Interviewer: The target is a BLUF domain-containing protein from Flammeovirga, with this sequence: MISSYIYSSQTNNEIEVESLRDIQTIAKRENLAHGITGYLTYKKETFIQYIEGPEEDIKQLITNLHNDKRHNIIKSIHFPPKKERVFKDWSMRYIEYDELIEIGFHELLETVFFTVGNKIFDEEQVIQKLNNMLEKIAVTQKNMK

The starting minibinder has this one: DLEPYRKWRKYLRLMDENIRAGDLEAAKRYGANYLSVLFDMTPEEFERAVKANREDSRREREELRRLQ

Backbone model:
Amino acid sequence: MISSYIYSSQTNNEIEVESLRDIQTIAKRENLAHGITGYLTYKKETFIQYIEGPEEDIKQLITNLHNDKRHNIIKSIHFPPKKERVFKDWSMRYIEYDELIEIGFHELLETVFFTVGNKIFDEEQVIQKLNNMLEKIAVTQKNMK
Amino acid sequence: DLEPYRKWRKYLRLMDENIRAGDLEAAKRYGANYLSVLFDMTPEEFERAVKANREDSRREREELRRLQ
């Protein structure tokens, strides 16, 4: 019922901060309208995004991402369907780039792509472990405010 | 106890070094070790690790600025 993806894409050129904000604003509005939650992170011309939501809306979003000429999809991982979404409250929010770096979240997702694509981890195990990890992140962010 | 944080930094560094050296098989193993350390941390261990990482990052940025 709930589909989820992690994907990595690379832009043709380094994106300016102003353009990143526009991309974030549009993505947040569209994702909210389609019941999609997740994260967008950007570092060194590379986007890494986690998205989750209803299967049909996720399929459409993935199609739109593939057709977007501003970037090239490098790698994607589709996770098994779930009964309910994992990241209800804070996946409605864009986390600022610097905060994601201090938590190590960009490197975490990048490393997931590196290792899962090479069959070191089972994908279902990774989803379970990512869920636990994101709970730790949420608690840490609350305690550090 | 910062042993989990030291393992986090160690395995991330080893992964990056082996990617740069072109040894992708070693890089994959160190990446898996990195993930295992992070996944296995308790919430308390992770919070301490993030705080230590912030302090180390701040110190490193200041050292770089001083050398310029």

Where do they meet?

Designer: Three binder helices lie against a largely helical surface of the target. The first two cover the target's T111, F114 and F121, and the third runs along its K136, T140 and M144. Every structure and outcome here is computed by a prediction model, and none is measured.

Interviewer: The first round is L38P. Which way does binding move?

Designer: Downward, in the prediction, so the starting design remains the current lead. The backbone of binder L38 hydrogen-bonds to target K136, and the variant has no reliable pose. Proline probably disrupts helix 2 here.

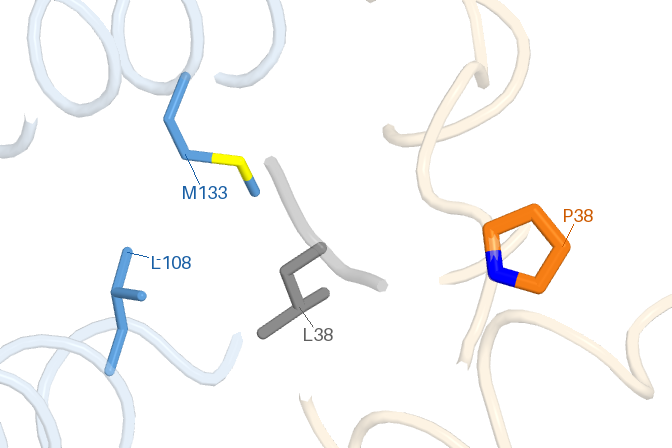
L38P overlaid on the earlier pose near target L108 and M133, with the old side chain gray, the new one orange and target residues blue. These views use one predicted model apiece and draw its polar contacts as dashes; the description keeps to bonds found in a majority of the models.

Interviewer: How does affinity change with E47Y?

Designer: Predicted affinity falls sharply. Binder E47, on helix 3, rests against target T140 and hydrogen-bonds to N143. A bulky ring may not suit that polar spot, though the variant's placement is too uncertain to tell.

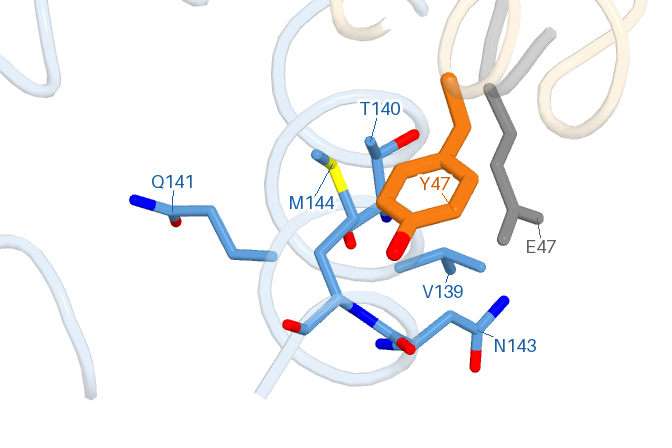
E47Y overlaid on the earlier pose, near target T140, N143 and M144.

Interviewer: L35F with T42R: stronger, weaker or no change?

Designer: A much weaker predicted binder, with no dependable pose. Binder L35 nestles among target T111, V112, T115 and F121, while loop residue T42 only grazes K136. Crowding at 35 or charge repulsion at 42 could be responsible.

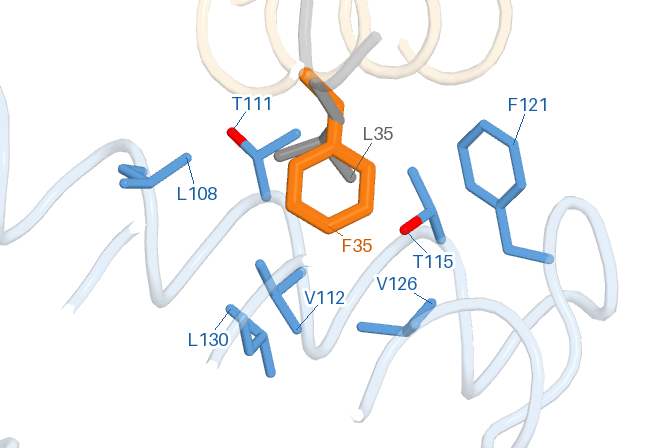
L35F among target T111, V112, T115 and F121.

Interviewer: What do I19R and P43Q do to affinity?

Designer: They raise it, by prediction, and this becomes the current lead. On helix 1, arginine keeps isoleucine's contact with target F114 and adds a salt bridge to E110. On helix 3, proline merely lies against target K136, whereas glutamine also reaches V139 and hydrogen-bonds to T140 and the K136 backbone. Either mutation could supply the gain.

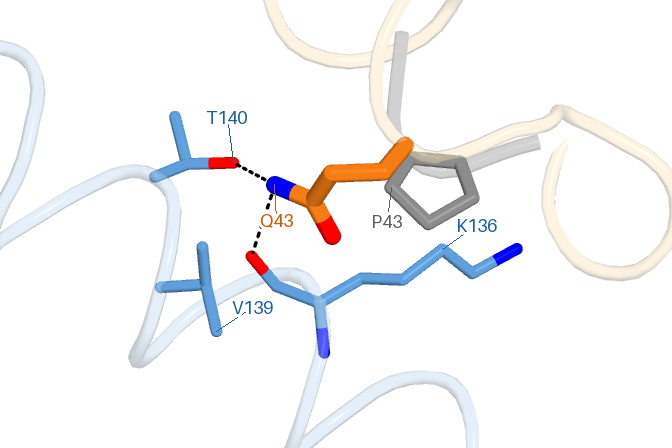
P43Q beside target K136, V139 and T140.

Interviewer: Is binding impaired by F39W?

Designer: No, it's predicted to be preserved, and the lead keeps phenylalanine. At the end of helix 2, both rings touch target K129 and M133. Tryptophan trades L130 for F121 and V126, apparently an even exchange.

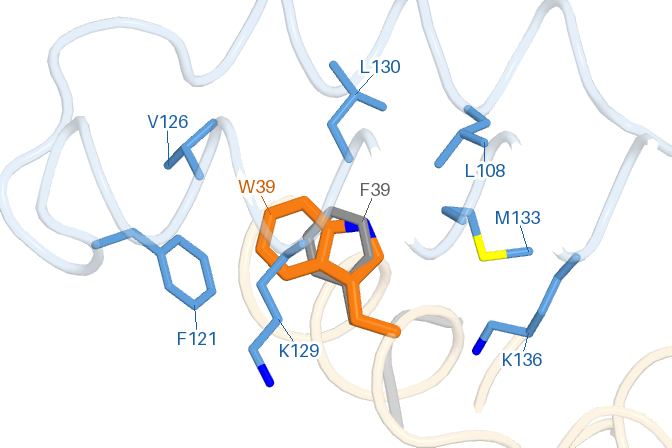
F39W near target F121, V126, K129, L130 and M133.

Interviewer: Which direction for K28A?

Designer: Upward: modelled binding improves, and the mutation joins the lead. Alanine on helix 2 touches target F114, N118 and I120, just as lysine does, so the long charged chain seems unnecessary. Binder L24 now meets F114, although R54 loses its salt bridge to target E102. Alanine's preference for helices may also help.

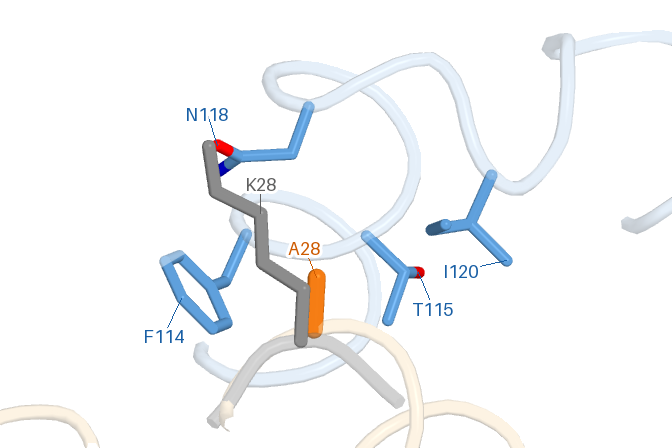
K28A facing target F114, N118 and I120.

Interviewer: What about L35F, F39Y and D40E together?

Designer: Predicted affinity drops steeply. Binder F35 keeps leucine's neighbours, and position 40 stays marginal. Y39 leaves target M133 for N132, perhaps because its hydroxyl prefers polar surroundings. L35F appears in another large loss, which makes it suspect without isolating it.

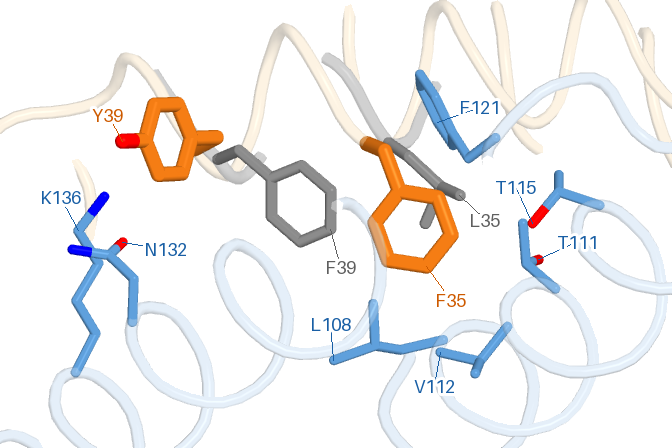
L35F and F39Y near target T111, V112, F121 and N132.

Interviewer: How would you class F39W with E62A?

Designer: No predicted change, so neither is kept. Tryptophan again extends the ring's reach to target F121 and V126. Binder position 62 has no lasting target contact with either side chain.

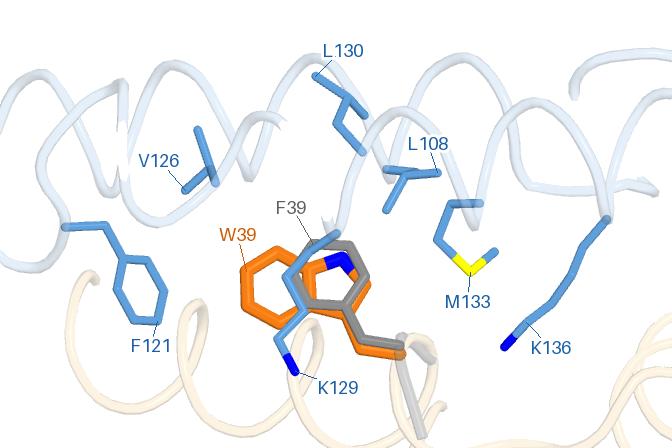
F39W near target F121, V126 and M133.

Interviewer: What do Q43P, F46Y and E47K do?

Designer: They lower predicted affinity. Proline gives up the hydrogen bonds to target K136 and T140, and lysine loses the one to N143. Y46 keeps phenylalanine's contacts and adds a bond to the target's I103 backbone. The lost polar contacts plausibly outweigh that addition.

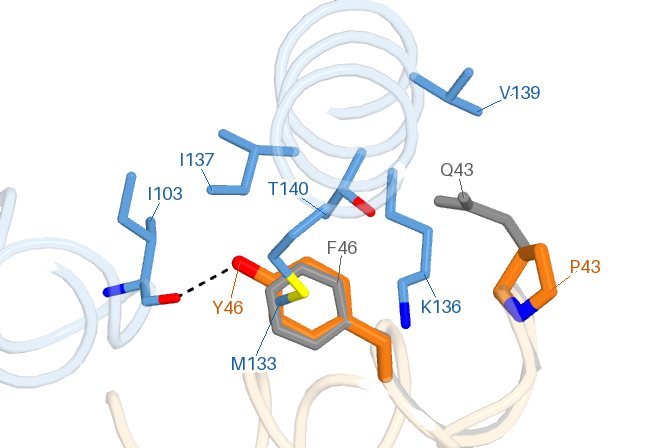
F46Y and Q43P near target I103, K136, I137 and T140.

Interviewer: Do R19W, L24M and F39Q impair binding?

Designer: Yes, severely, in the model. Binder W19 loses target F114, while M24 keeps it. Q39 hydrogen-bonds to target K129 but abandons M133. Less cover over both hydrophobic patches is a likely cause.

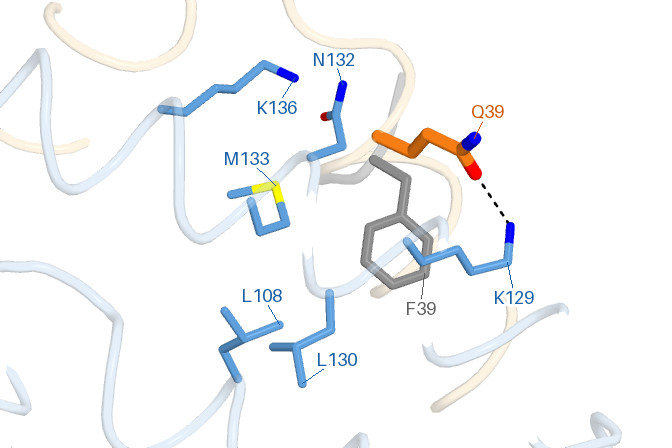
F39Q near target K129, M133 and K136.

Interviewer: And F39W alone, on the current lead?

Designer: Computed binding moves in neither direction, so the lead stands. Tryptophan retains target K129 and M133 and adds F121. An extra contact need not mean tighter binding.

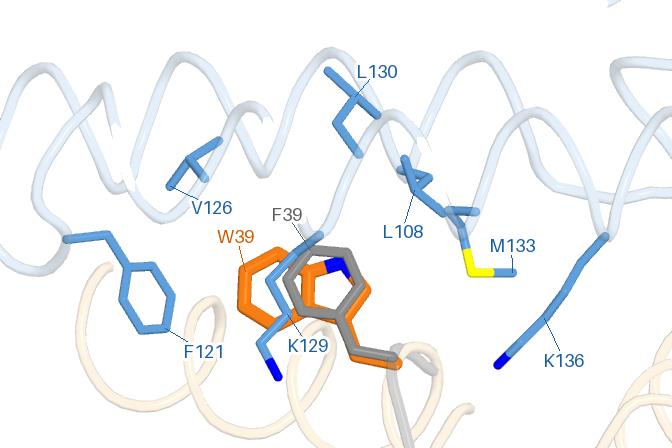
F39W beside target F121, K129 and M133.

Interviewer: How does affinity respond to V50L?

Designer: Predicted affinity falls. On helix 3, valine and leucine both touch target I103, T140 and M144, so the contacts don't explain it. The longer side chain may simply fit less well.

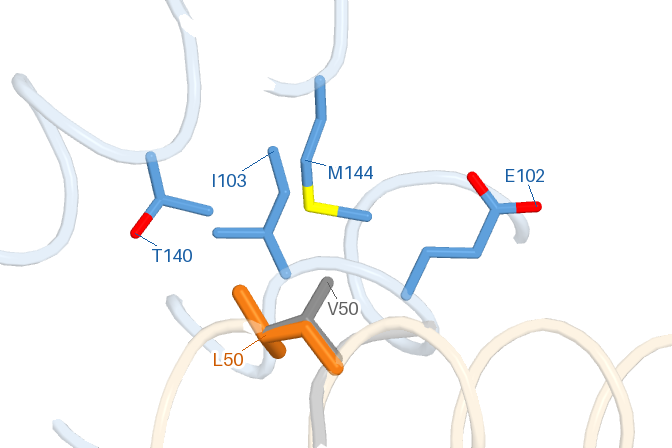
V50L among target I103, T140 and M144.

Interviewer: Where do you put M15S, A32T and Y34N?

Designer: Among the much weaker binders, as predicted. Serine loses methionine's hold on target T111 and F114. Asparagine loses tyrosine's contacts with target E107 and L108, including a backbone hydrogen bond, while T32 still meets F121. Shrinking two large side chains probably leaves this surface poorly covered.

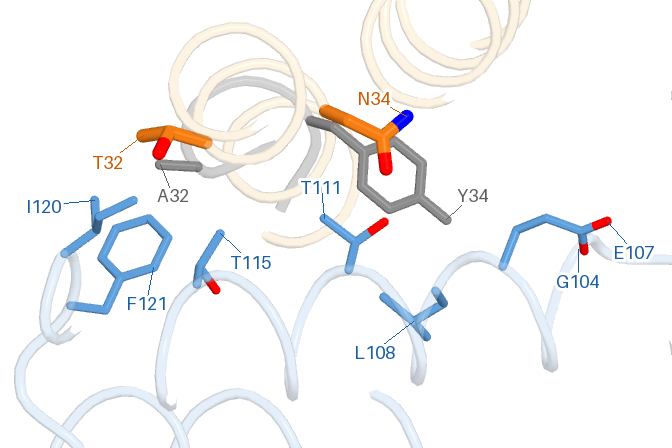
A32T and Y34N near target L108, T111 and F121.

Interviewer: What do R19V, A32E and N53V do to affinity?

Designer: They lower it greatly, the model says. Binder V19 no longer reaches target F114, and binder M15 and A27 lose it too. E32 puts a charge against target F121, which may be costly. V53 gains contact with target E102 and I103, evidently too little to compensate.

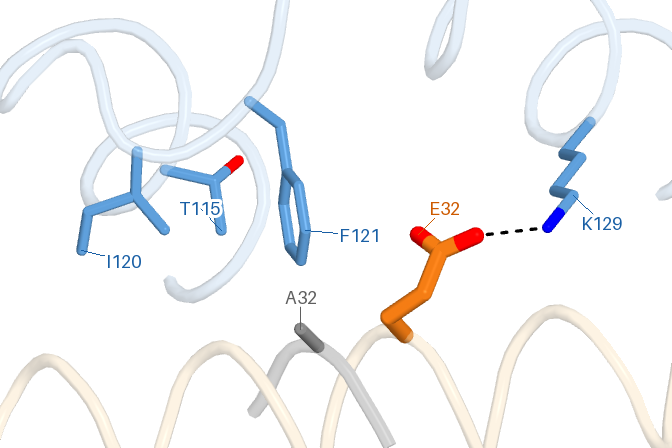
A32E near target I120, F121 and K129.

Interviewer: Is binding impaired by L12Q, L38V and F39W?

Designer: Not at all; it's predicted to be enhanced, giving a new current lead. Glutamine turns a simple contact with target E107 into a hydrogen bond. V38 exchanges a backbone bond to target K136 for contact with L108, and W39 reaches F121. Binder F46 also shifts onto target F105 and L108, and R19 pairs with E110. F39W alone is neutral, so the gain probably needs at least one of the other mutations.

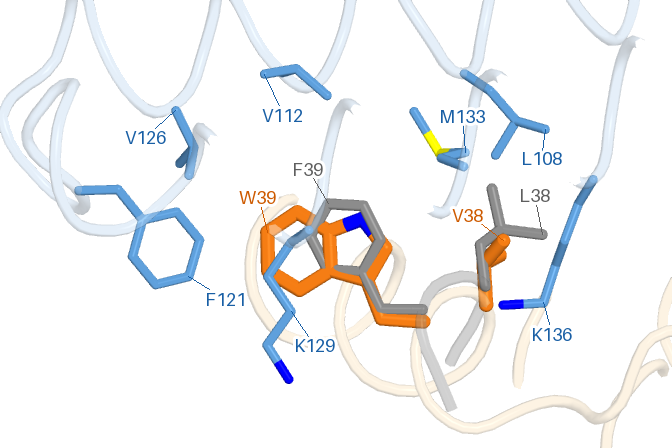
F39W and L38V near target L108, F121, K129 and M133.

Interviewer: Which way do F46W, N53K and R54E take it?

Designer: Downward, in the prediction. In the lead, binder R54 lies along target L100 and I101 and forms a salt bridge with D98. Glutamate loses all of that, plausibly repelled by the aspartate. W46 trades target I137 for a hydrogen bond to T140, and K53 settles against G104. The blame can't be divided.

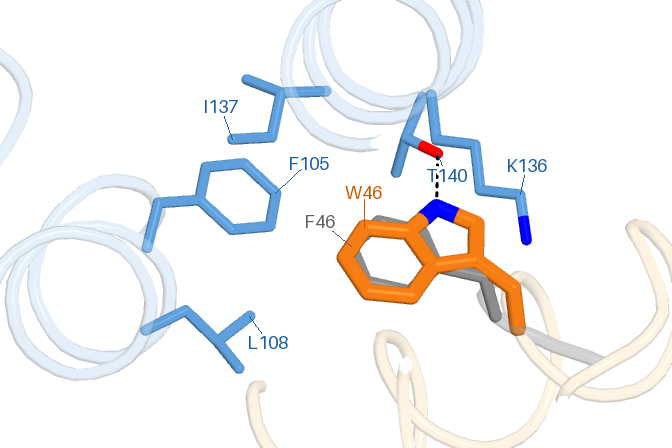
F46W among target F105, L108, I137 and T140.

Interviewer: What happens with A28V, W39F and S57A?

Designer: Predicted affinity falls a long way. Binder V28 adds target T115, F39 loses F121, and A57 loses a faint touch on L100. The binder's links to target E107 and E110 disappear too. Since phenylalanine matches tryptophan in earlier rounds, I suspect crowding at 28, though W39 may matter more beside V38.

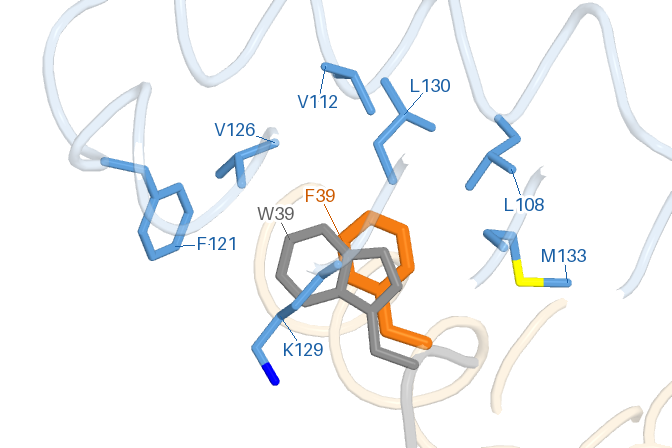
W39F near target F121, K129, L130 and M133.

Interviewer: Stronger, weaker or unchanged for F46R, K51E and R58K?

Designer: Far weaker, by prediction. Binder F46 sits among target F105, L108, K136, I137 and T140, and arginine holds none of them. E51 loses target M144, and K58 loses a glancing contact with L100. Replacing a ring with a charge in a largely hydrophobic pocket is the likeliest cause.

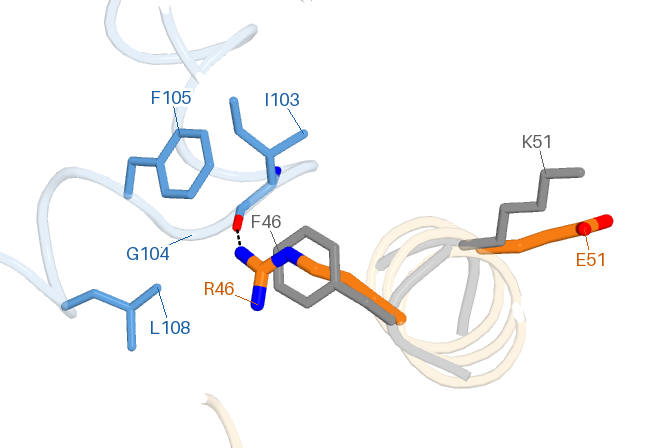
F46R and K51E near target F105 and L108, with the old binder overlaid on the new pose.

Interviewer: What do L24K, W39Y and F46M do?

Designer: They lower predicted affinity substantially. Binder K24 only brushes target F114, Y39 gives up F121 and picks up N132, and M46 scarcely reaches I137 and T140. Hydrophobic contact thins at each position, which probably adds up.

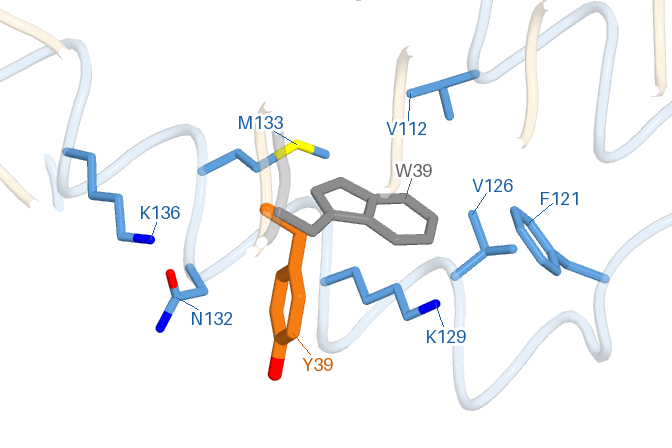
W39Y near target F121, K129, N132 and M133.

Interviewer: Which design comes out best overall?

Designer: The lead carrying L12Q, I19R, K28A, L38V, F39W and P43Q. It has a confidently modelled interface and is predicted to bind far better than the start. Its sequence is: DLEPYRKWRKYQRLMDENRRAGDLEAAARYGANYLSVVWDMTQEEFERAVKANREDSRREREELRRLQ

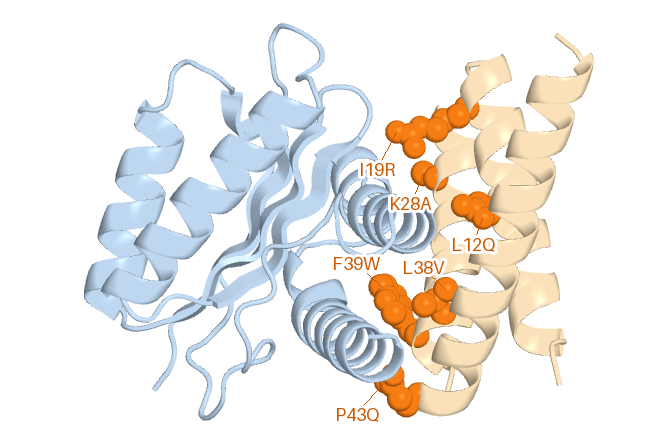
The whole final complex, with the target pale blue, the binder pale orange and side chains that differ from the start as orange spheres.

Interviewer: So what does this target want from a binder?

Designer: The predictions favor a closely fitted hydrophobic centre. Binder M15, L24 and a small A28 cover target F114, while Y34, L35 and V38 cover the stretch from L108 to T115. Position 39 suits phenylalanine or tryptophan against target M133. Position 46 suits phenylalanine against target F105, L108 and I137, and position 50 prefers valine to leucine.

Around that centre they favor polar partners: binder Q12 for target E107, R19 for E110, Q43 for K136 and T140, E47 for N143, and R54 for D98.

They disfavor proline at binder position 38 and tyrosine at 47. With less certainty, because those mutations come in groups, they also disfavor extra bulk at 28 or 35, small residues at 15 or 34, polar side chains at 39, and charges at 24, 32 or 46.